Side-chain changes in a minibinder against a Nocardia RelE/ParE family toxin

A binder at this site must cover nonpolar side chains that lie among charged and polar ones. Leucine, alanine, phenylalanine and tryptophan share a largely helical surface with glutamates, arginines and amides, so burying the first group risks depriving the second of water or hydrogen-bond partners. The target is a Nocardia RelE/ParE family toxin from a type II toxin-antitoxin system, or possibly one domain of it.

Target sequence: MRLEFAKAELRSLWESEAFRINGLAPETVTAFRRKVQLLEAASSEMELRNFRSLNLEKLKGDRQGQYSIRLTRKWRLILQFETDDIGRTVLILELCDYH

Starting binder sequence: SRLRRRRRRLRRRLKRLKRQYKDLQEWLQDNDDDDGNDSKILKRLIKYLKARIKELEAELEEVEEELERERQ

Structure prediction before any mutation:
Amino acid sequence: MRLEFAKAELRSLWESEAFRINGLAPETVTAFRRKVQLLEAASSEMELRNFRSLNLEKLKGDRQGQYSIRLTRKWRLILQFETDDIGRTVLILELCDYH
Amino acid sequence: SRLRRRRRRLRRRLKRLKRQYKDLQEWLQDNDDDDGNDSKILKRLIKYLKARIKELEAELEEVEEELERERQ
Repeated sequence: MRLEFAKAELRSLWESEAFRINGLAPETVTAFRRKVQLLEAASSEMELRNFRSLNLEKLKGDRQGQYSIRLTRKWRLILQFETDDIGRTVLILELCDYH
Repeated sequence: SRLRRRRRRLRRRLKRLKRQYKDLQEWLQDNDDDDGNDSKILKRLIKYLKARIKELEAELEEVEEELERERQ
């Protein structure tokens, strides 16, 4: 699927090996890169649902229509899926911690 | 020049794909479910990336040969 990023900071983290976000541990950066690559390479949402360690989860309430995937014990990535004339796009919205 | 810009883009792309290939190999190695869906998907992606890297290496070789010919 095509990747889009709602925040320039997340795009920079994906595109640059040297880029760092303050307070983000190396293991979380590794998980981000692994799982964003999987999102790019996946042919469908069904393939992502079958990837058990991704923990793809549909969100409710104020985030209805959004999804999360687990990066680490403390961090999730919030997603949205869109379909247009070119195909399917995954929009990477934000990185959330568990507090 | 156009060829030098293309060489730079190909090198950057190759560096990124090689990092991604390494990351997927490590993920597959860390994955406990060797015959599960996760492992099957990772193996497919690794195979795809390996083929893509070979294609880009061949393109880069062609660009480097063209640049060498321009110097003569």

The binder has 72 residues and meets the target with two helices. All complexes described here are models, and all binding outcomes are predicted from them rather than measured. Each variant is built on and compared with the reference, the best design up to that point. Mutations always refer to the binder.

1. L49Q places an amide on helix 2, where the leucine only grazes target Q37. The variant is predicted to bind better and becomes the reference. The glutamine is just as marginal a contact, although binder Q20 now packs against target W14. A polar group may suit this position beside a target amide, but the local contacts do not explain the gain.

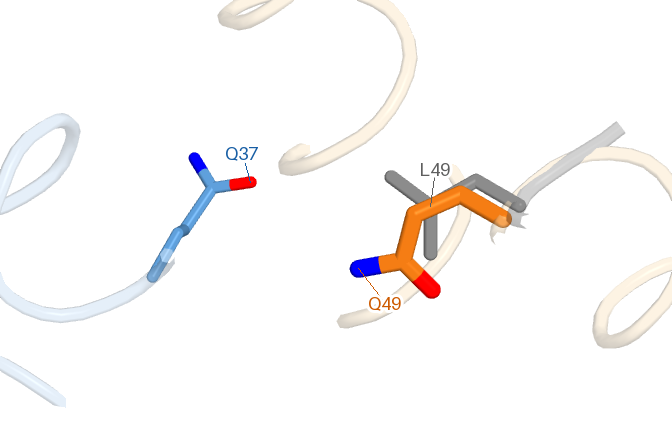
L49Q beside target Q37, with the old side chain in gray, the new one in orange and target residues in blue. Dashes in these pictures mark polar contacts in a single prediction; the text follows the consensus of the predictions, so the two can differ.

2. L42R/L45M replaces two helix 2 leucines, which rest on target F51 and A41, respectively. The pair is predicted to be strongly deleterious and is dropped. No reliable binding mode emerges. A charge in place of a leucine against an aromatic ring could be costly, though the methionine may also contribute.

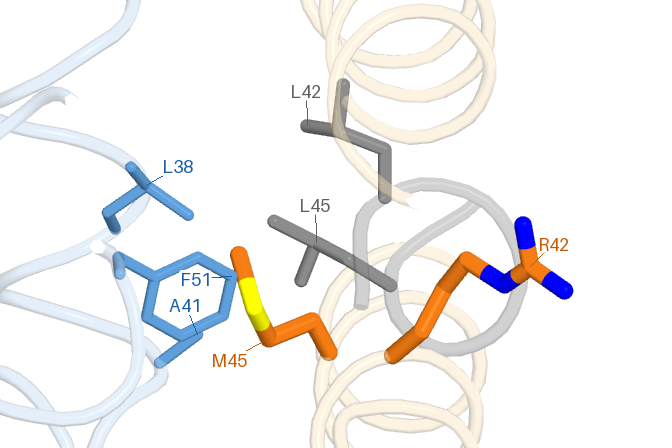
L42R/L45M with target L38, A41 and F51.

3. Q20F/N37E/R44F alters both helices. In the reference, binder Q20 lies against target W14 and Q37, binder N37 hydrogen-bonds to the backbone of target N50, and binder R44 has no stable partner. This variant scores above the reference and replaces it. The binder shifts, and its F44 packs against target L38, A41, E47 and F51, while its F20 keeps the glutamine's partners. Binder E37 lies along target R52 and S53, bonding to the R52 backbone. Binder D23 also gains a salt bridge to target R34. Covering the nonpolar patch with an aromatic ring is a plausible benefit, but no mutation can be credited individually.

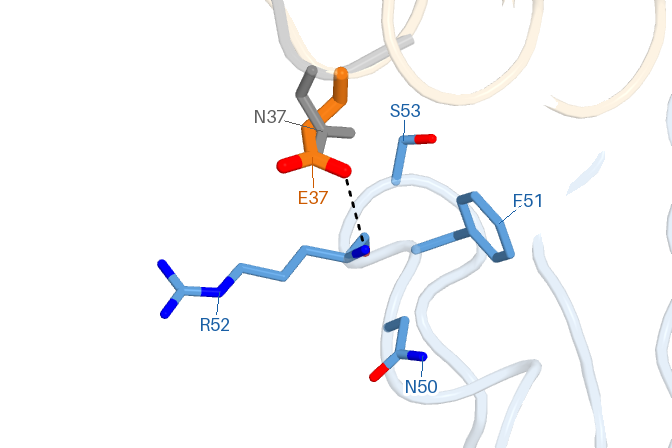
N37E near target N50, F51, R52 and S53, with the old binder superposed on the new pose.

4. In R16Y/E37R/Y48F, the outgoing arginine brushes target W14 and E15, the glutamate engages target R52 and S53, and the tyrosine rests on target E40 and A41. The combination is expected to reduce affinity sharply and is not kept. The pose moves, and binder R37 bonds to target N50 while sitting near the like charge of target R52. Binder Y16 bonds to the target E15 backbone, and binder F48 retains only target A41. Binder I41 and F44 both leave target L38. Charge repulsion and lost nonpolar packing are likely contributors.

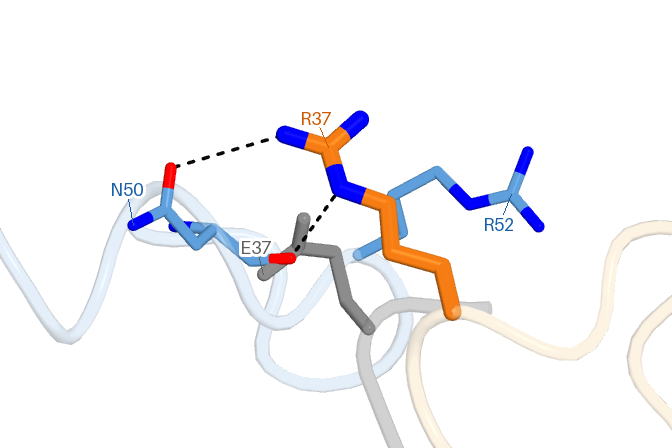
E37R near target N50 and R52, with the old binder superposed on the new pose.

5. K40R/Q49I exchanges a lysine that lies against target F51 and bonds to the target N50 backbone, along with a glutamine that now hydrogen-bonds to target Q37. The variant scores far below the reference, which stands. The model finds no dependable placement for it. Isoleucine cannot make the glutamine's side-chain bond, and a broad guanidinium may fit poorly in the lysine's place, so either could be responsible.

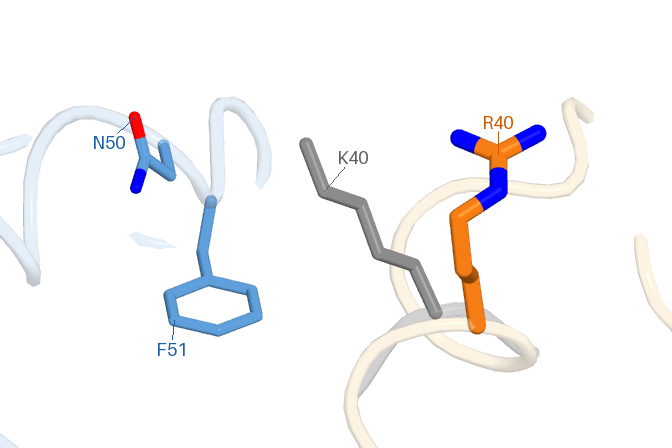
K40R near target N50 and F51, with the variant superposed on the earlier design's pose.

6. K40L/F44Y/Q49H changes the same two residues and the phenylalanine that covers target L38, A41, E47 and F51. These mutations are predicted to diminish binding and are discarded. Binder Y44 keeps the nonpolar partners and hydrogen-bonds to target E47, and binder H49 still bonds to target Q37. Binder L40 touches target F51 but loses the backbone bond to target N50, and the salt bridge from binder D23 to target R34 disappears. These losses may outweigh the new bond, or the tyrosine hydroxyl may be costly to bury.

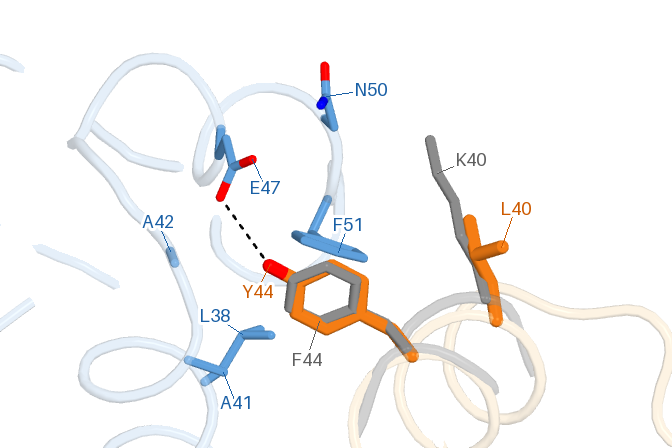
K40L/F44Y with target L38, A41, A42, E47, N50 and F51.

7. Q25L/L67V changes one residue in each helix, neither in steady contact with the target. The pair is predicted to be beneficial and is carried forward. Both new side chains also stay clear of the target, but binder R16 gains packing on target E15, and binder K40 on target N50. An indirect effect on how the helices sit is possible, although the contacts do not establish one.

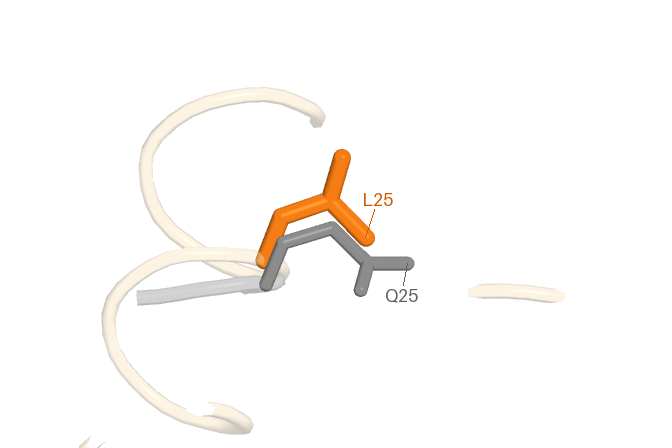
Q25L, with no target residue near enough to be drawn.

8. L45I moves the branch point of a side chain that now packs against target Q37 and L38. The variant is predicted to bind much worse, and the leucine stays. Isoleucine touches the same two residues, and binder F44 adds target A42. However, binder R16, D23 and K40 lose their respective contacts with target E15, R34 and the packing against N50. The new shape may fit poorly among its present neighbors, but the contacts give no clear account of so large a drop.

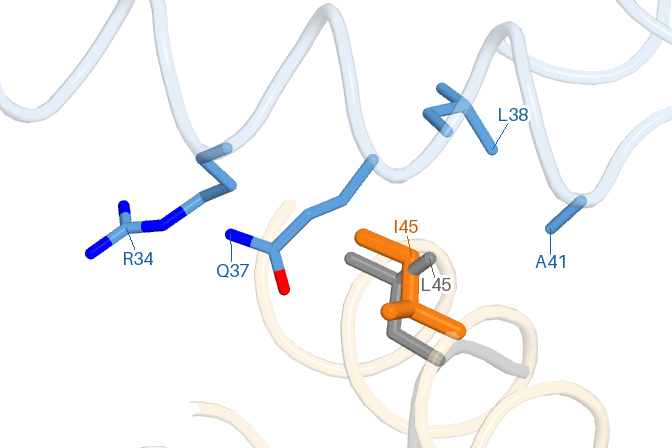
L45I with target R34, Q37, L38 and A41.

9. F20Y/F44K replaces the ring on target W14 and Q37 and the ring on target L38, A41, E47 and F51. Expected to reduce affinity, the pair is set aside. Binder Y20 keeps its packing and adds a hydrogen bond to the target W14 backbone, but binder K44 finds no lasting partner. The pose shifts, binder E37 loses its bond to the target R52 backbone, and binder R19 approaches the like charge of target R33. Removing the ring from the nonpolar patch is the more likely cause.

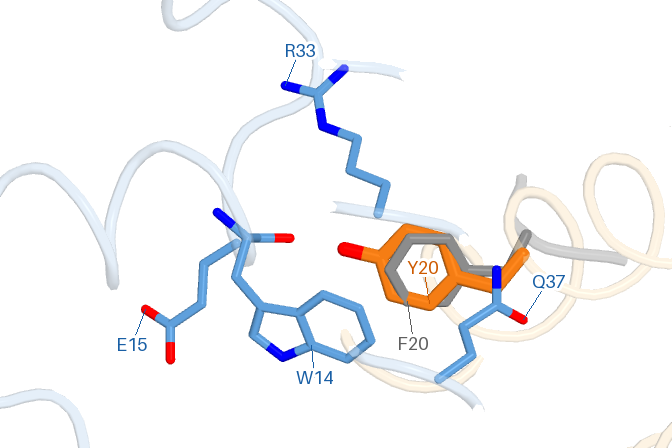
F20Y with target W14, E15, R33 and Q37.

10. I41M substitutes a flexible thioether for the isoleucine that contacts target L38 and F51. The mutation is predicted to be neutral, so the reference is unchanged. Methionine reaches both partners, while binder K40 loses its packing on target N50. Nonpolar character seems to matter more here than exact shape.

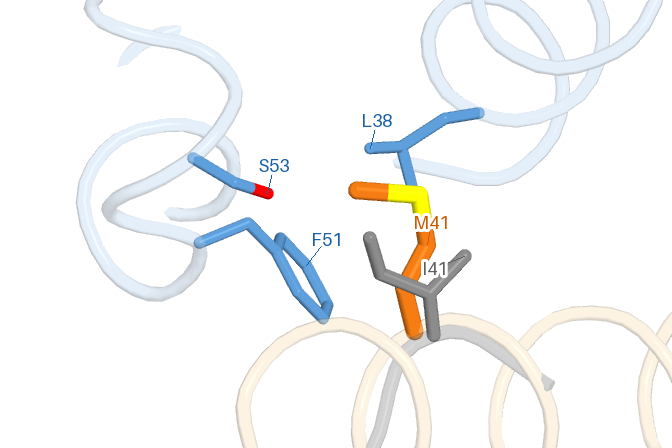
I41M with target L38, F51 and S53.

11. I41E/L45K introduces charges in place of the isoleucine on target L38 and F51 and the leucine on target Q37 and L38. The variant scores far below the reference and is abandoned. It has no well-defined bound position. Both sites face target L38, which cannot compensate a charged group for lost water, and this probably accounts for the result.

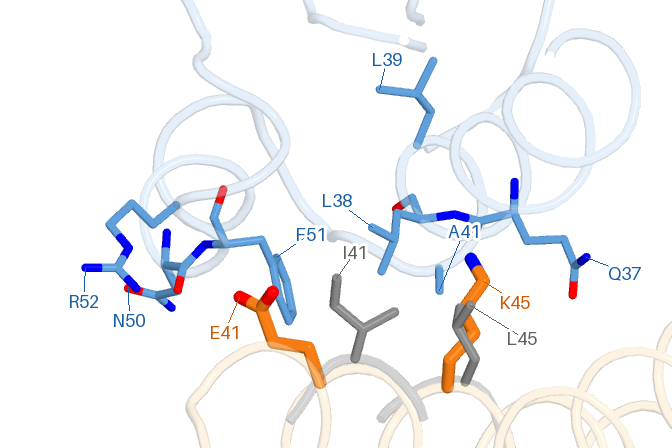
I41E/L45K near target Q37, L38, A41 and F51, with the variant superposed on the earlier design's pose.

12. Y48F removes the hydroxyl from the ring lying on target E40 and A41. Predicted binding is essentially unchanged, and tyrosine is retained. Phenylalanine makes the same contacts, so the hydroxyl appears dispensable. This also suggests that the other two mutations drove the drop in variant 4.

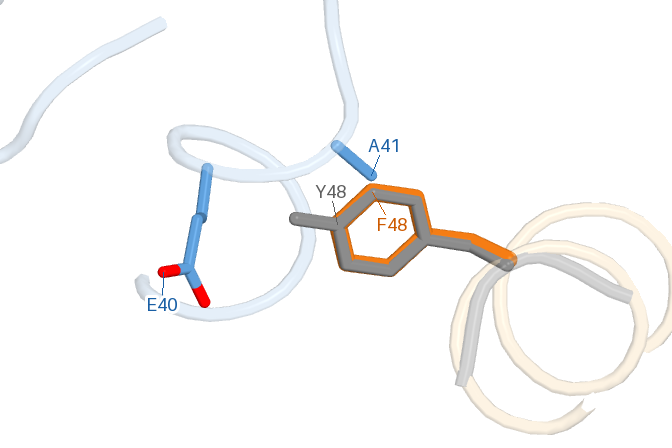
Y48F with target E40 and A41.

13. Y48R puts a cation in place of that same ring on target E40 and A41. It is predicted to diminish binding greatly and is not adopted. The model no longer settles on a pose, even though arginine could in principle pair with target E40. Together with variant 12, this suggests that the position needs the ring's nonpolar face.

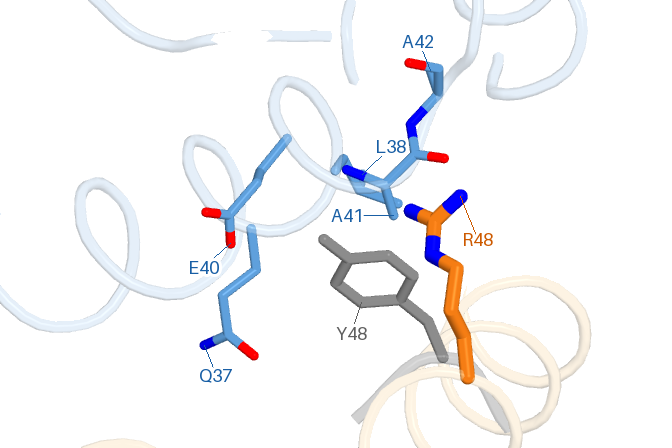
Y48R near target Q37, L38, E40, A41 and A42, with the variant superposed on the earlier design's pose.

14. K40I/F44L places aliphatic residues where the lysine engages target N50 and F51 and the phenylalanine spans target L38, A41, E47 and F51. The pair is predicted to be severely deleterious, leaving the reference in place. No trustworthy complex is obtained. Isoleucine has no side-chain donor for the target backbone, and leucine may cover too little of the patch, but the two effects cannot be separated.

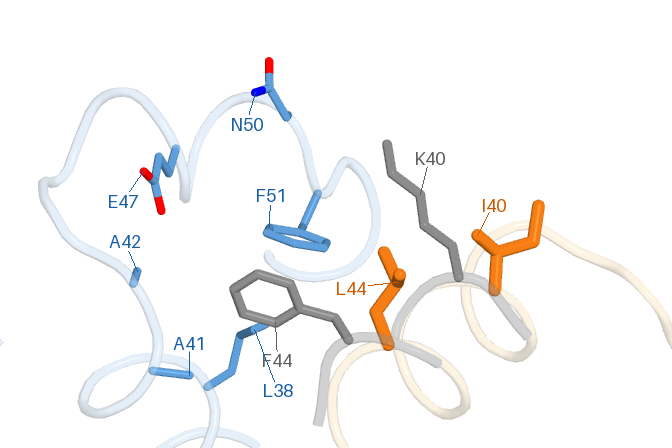
K40I/F44L with target L38, A41, A42, E47, N50 and F51.

15. L42V/L45I changes a leucine that by now has no stable target contact, together with the leucine on target Q37 and L38. The combination is predicted to boost binding and becomes the reference. Binder V42 packs against target R34, which binder D23 and W27 both release. Binder I45 keeps the leucine's partners, binder F44 adds target A42, and binder R13 forms a salt bridge with target E40. Since L45I alone scores far below the same reference, its effect evidently depends on position 42. The smaller valine, a helical turn away, may let the isoleucine settle, although L42V is not tested alone.

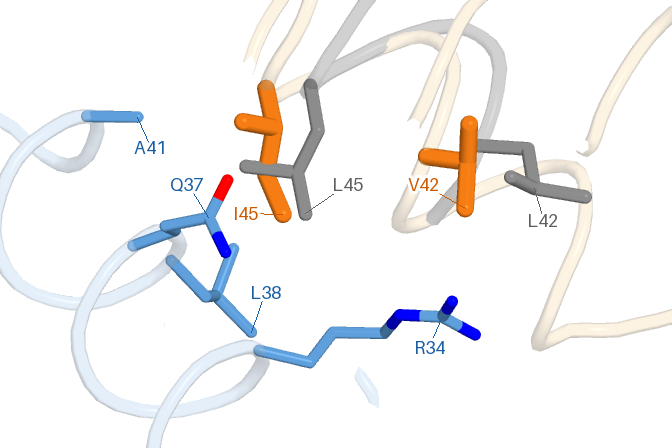
L42V/L45I with target R34, Q37, L38 and A41.

16. I41M is made in this new background, where the isoleucine still contacts target L38 and F51. The variant scores about level with the reference, and isoleucine is kept. Methionine preserves both contacts and extends to target K35, again suggesting that either nonpolar shape fits.

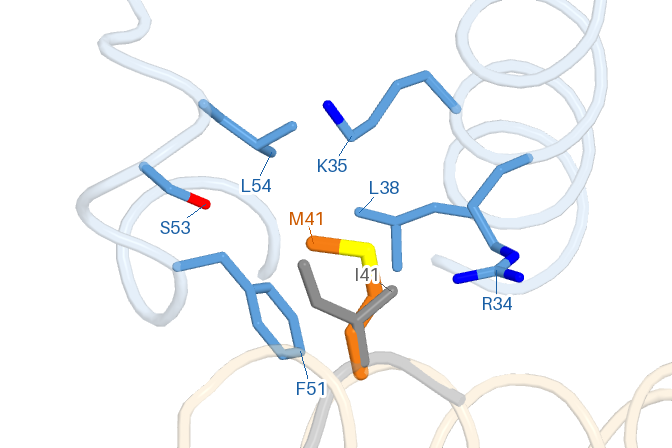
I41M with target R34, K35, L38, F51, S53 and L54.

The best design is variant 15, which carries Q20F/Q25L/N37E/L42V/R44F/L45I/L49Q/L67V. It is predicted to bind far better than the starting design, with a confidently modeled interface.

Final binder sequence: SRLRRRRRRLRRRLKRLKRFYKDLLEWLQDNDDDDGEDSKIVKFIIKYQKARIKELEAELEEVEEEVERERQ

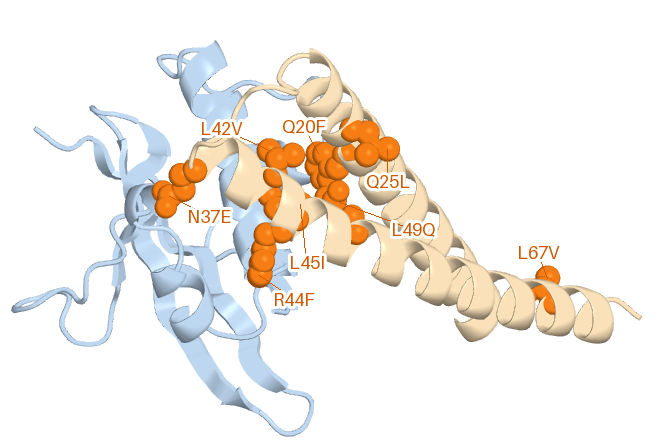
The final complex, with the target in pale blue, the binder in pale orange and side chains that differ from the start as orange spheres.

The predictions favor a nonpolar face on binder helix 2 that covers target L38, A41 and F51. They favor phenylalanine at binder position 44, isoleucine or methionine at 41, and tyrosine or phenylalanine at 48. Position 45 suits leucine, or isoleucine when valine occupies 42. On helix 1, binder F20 covers target W14 and Q37.

Around this core, the favored design places binder E37 along the backbone of target R52 and S53, binder K40 against the backbone of target N50, and binder Q49 beside target Q37. Binder R13 and R19 pair with target E40 and E17. These polar preferences are less certain, because none is tested alone in the final pose. The predictions argue against charges at binder positions 41, 44, 45 and 48, a cation near target R52, and replacing binder K40, though of these only the charge at 48 is examined in isolation.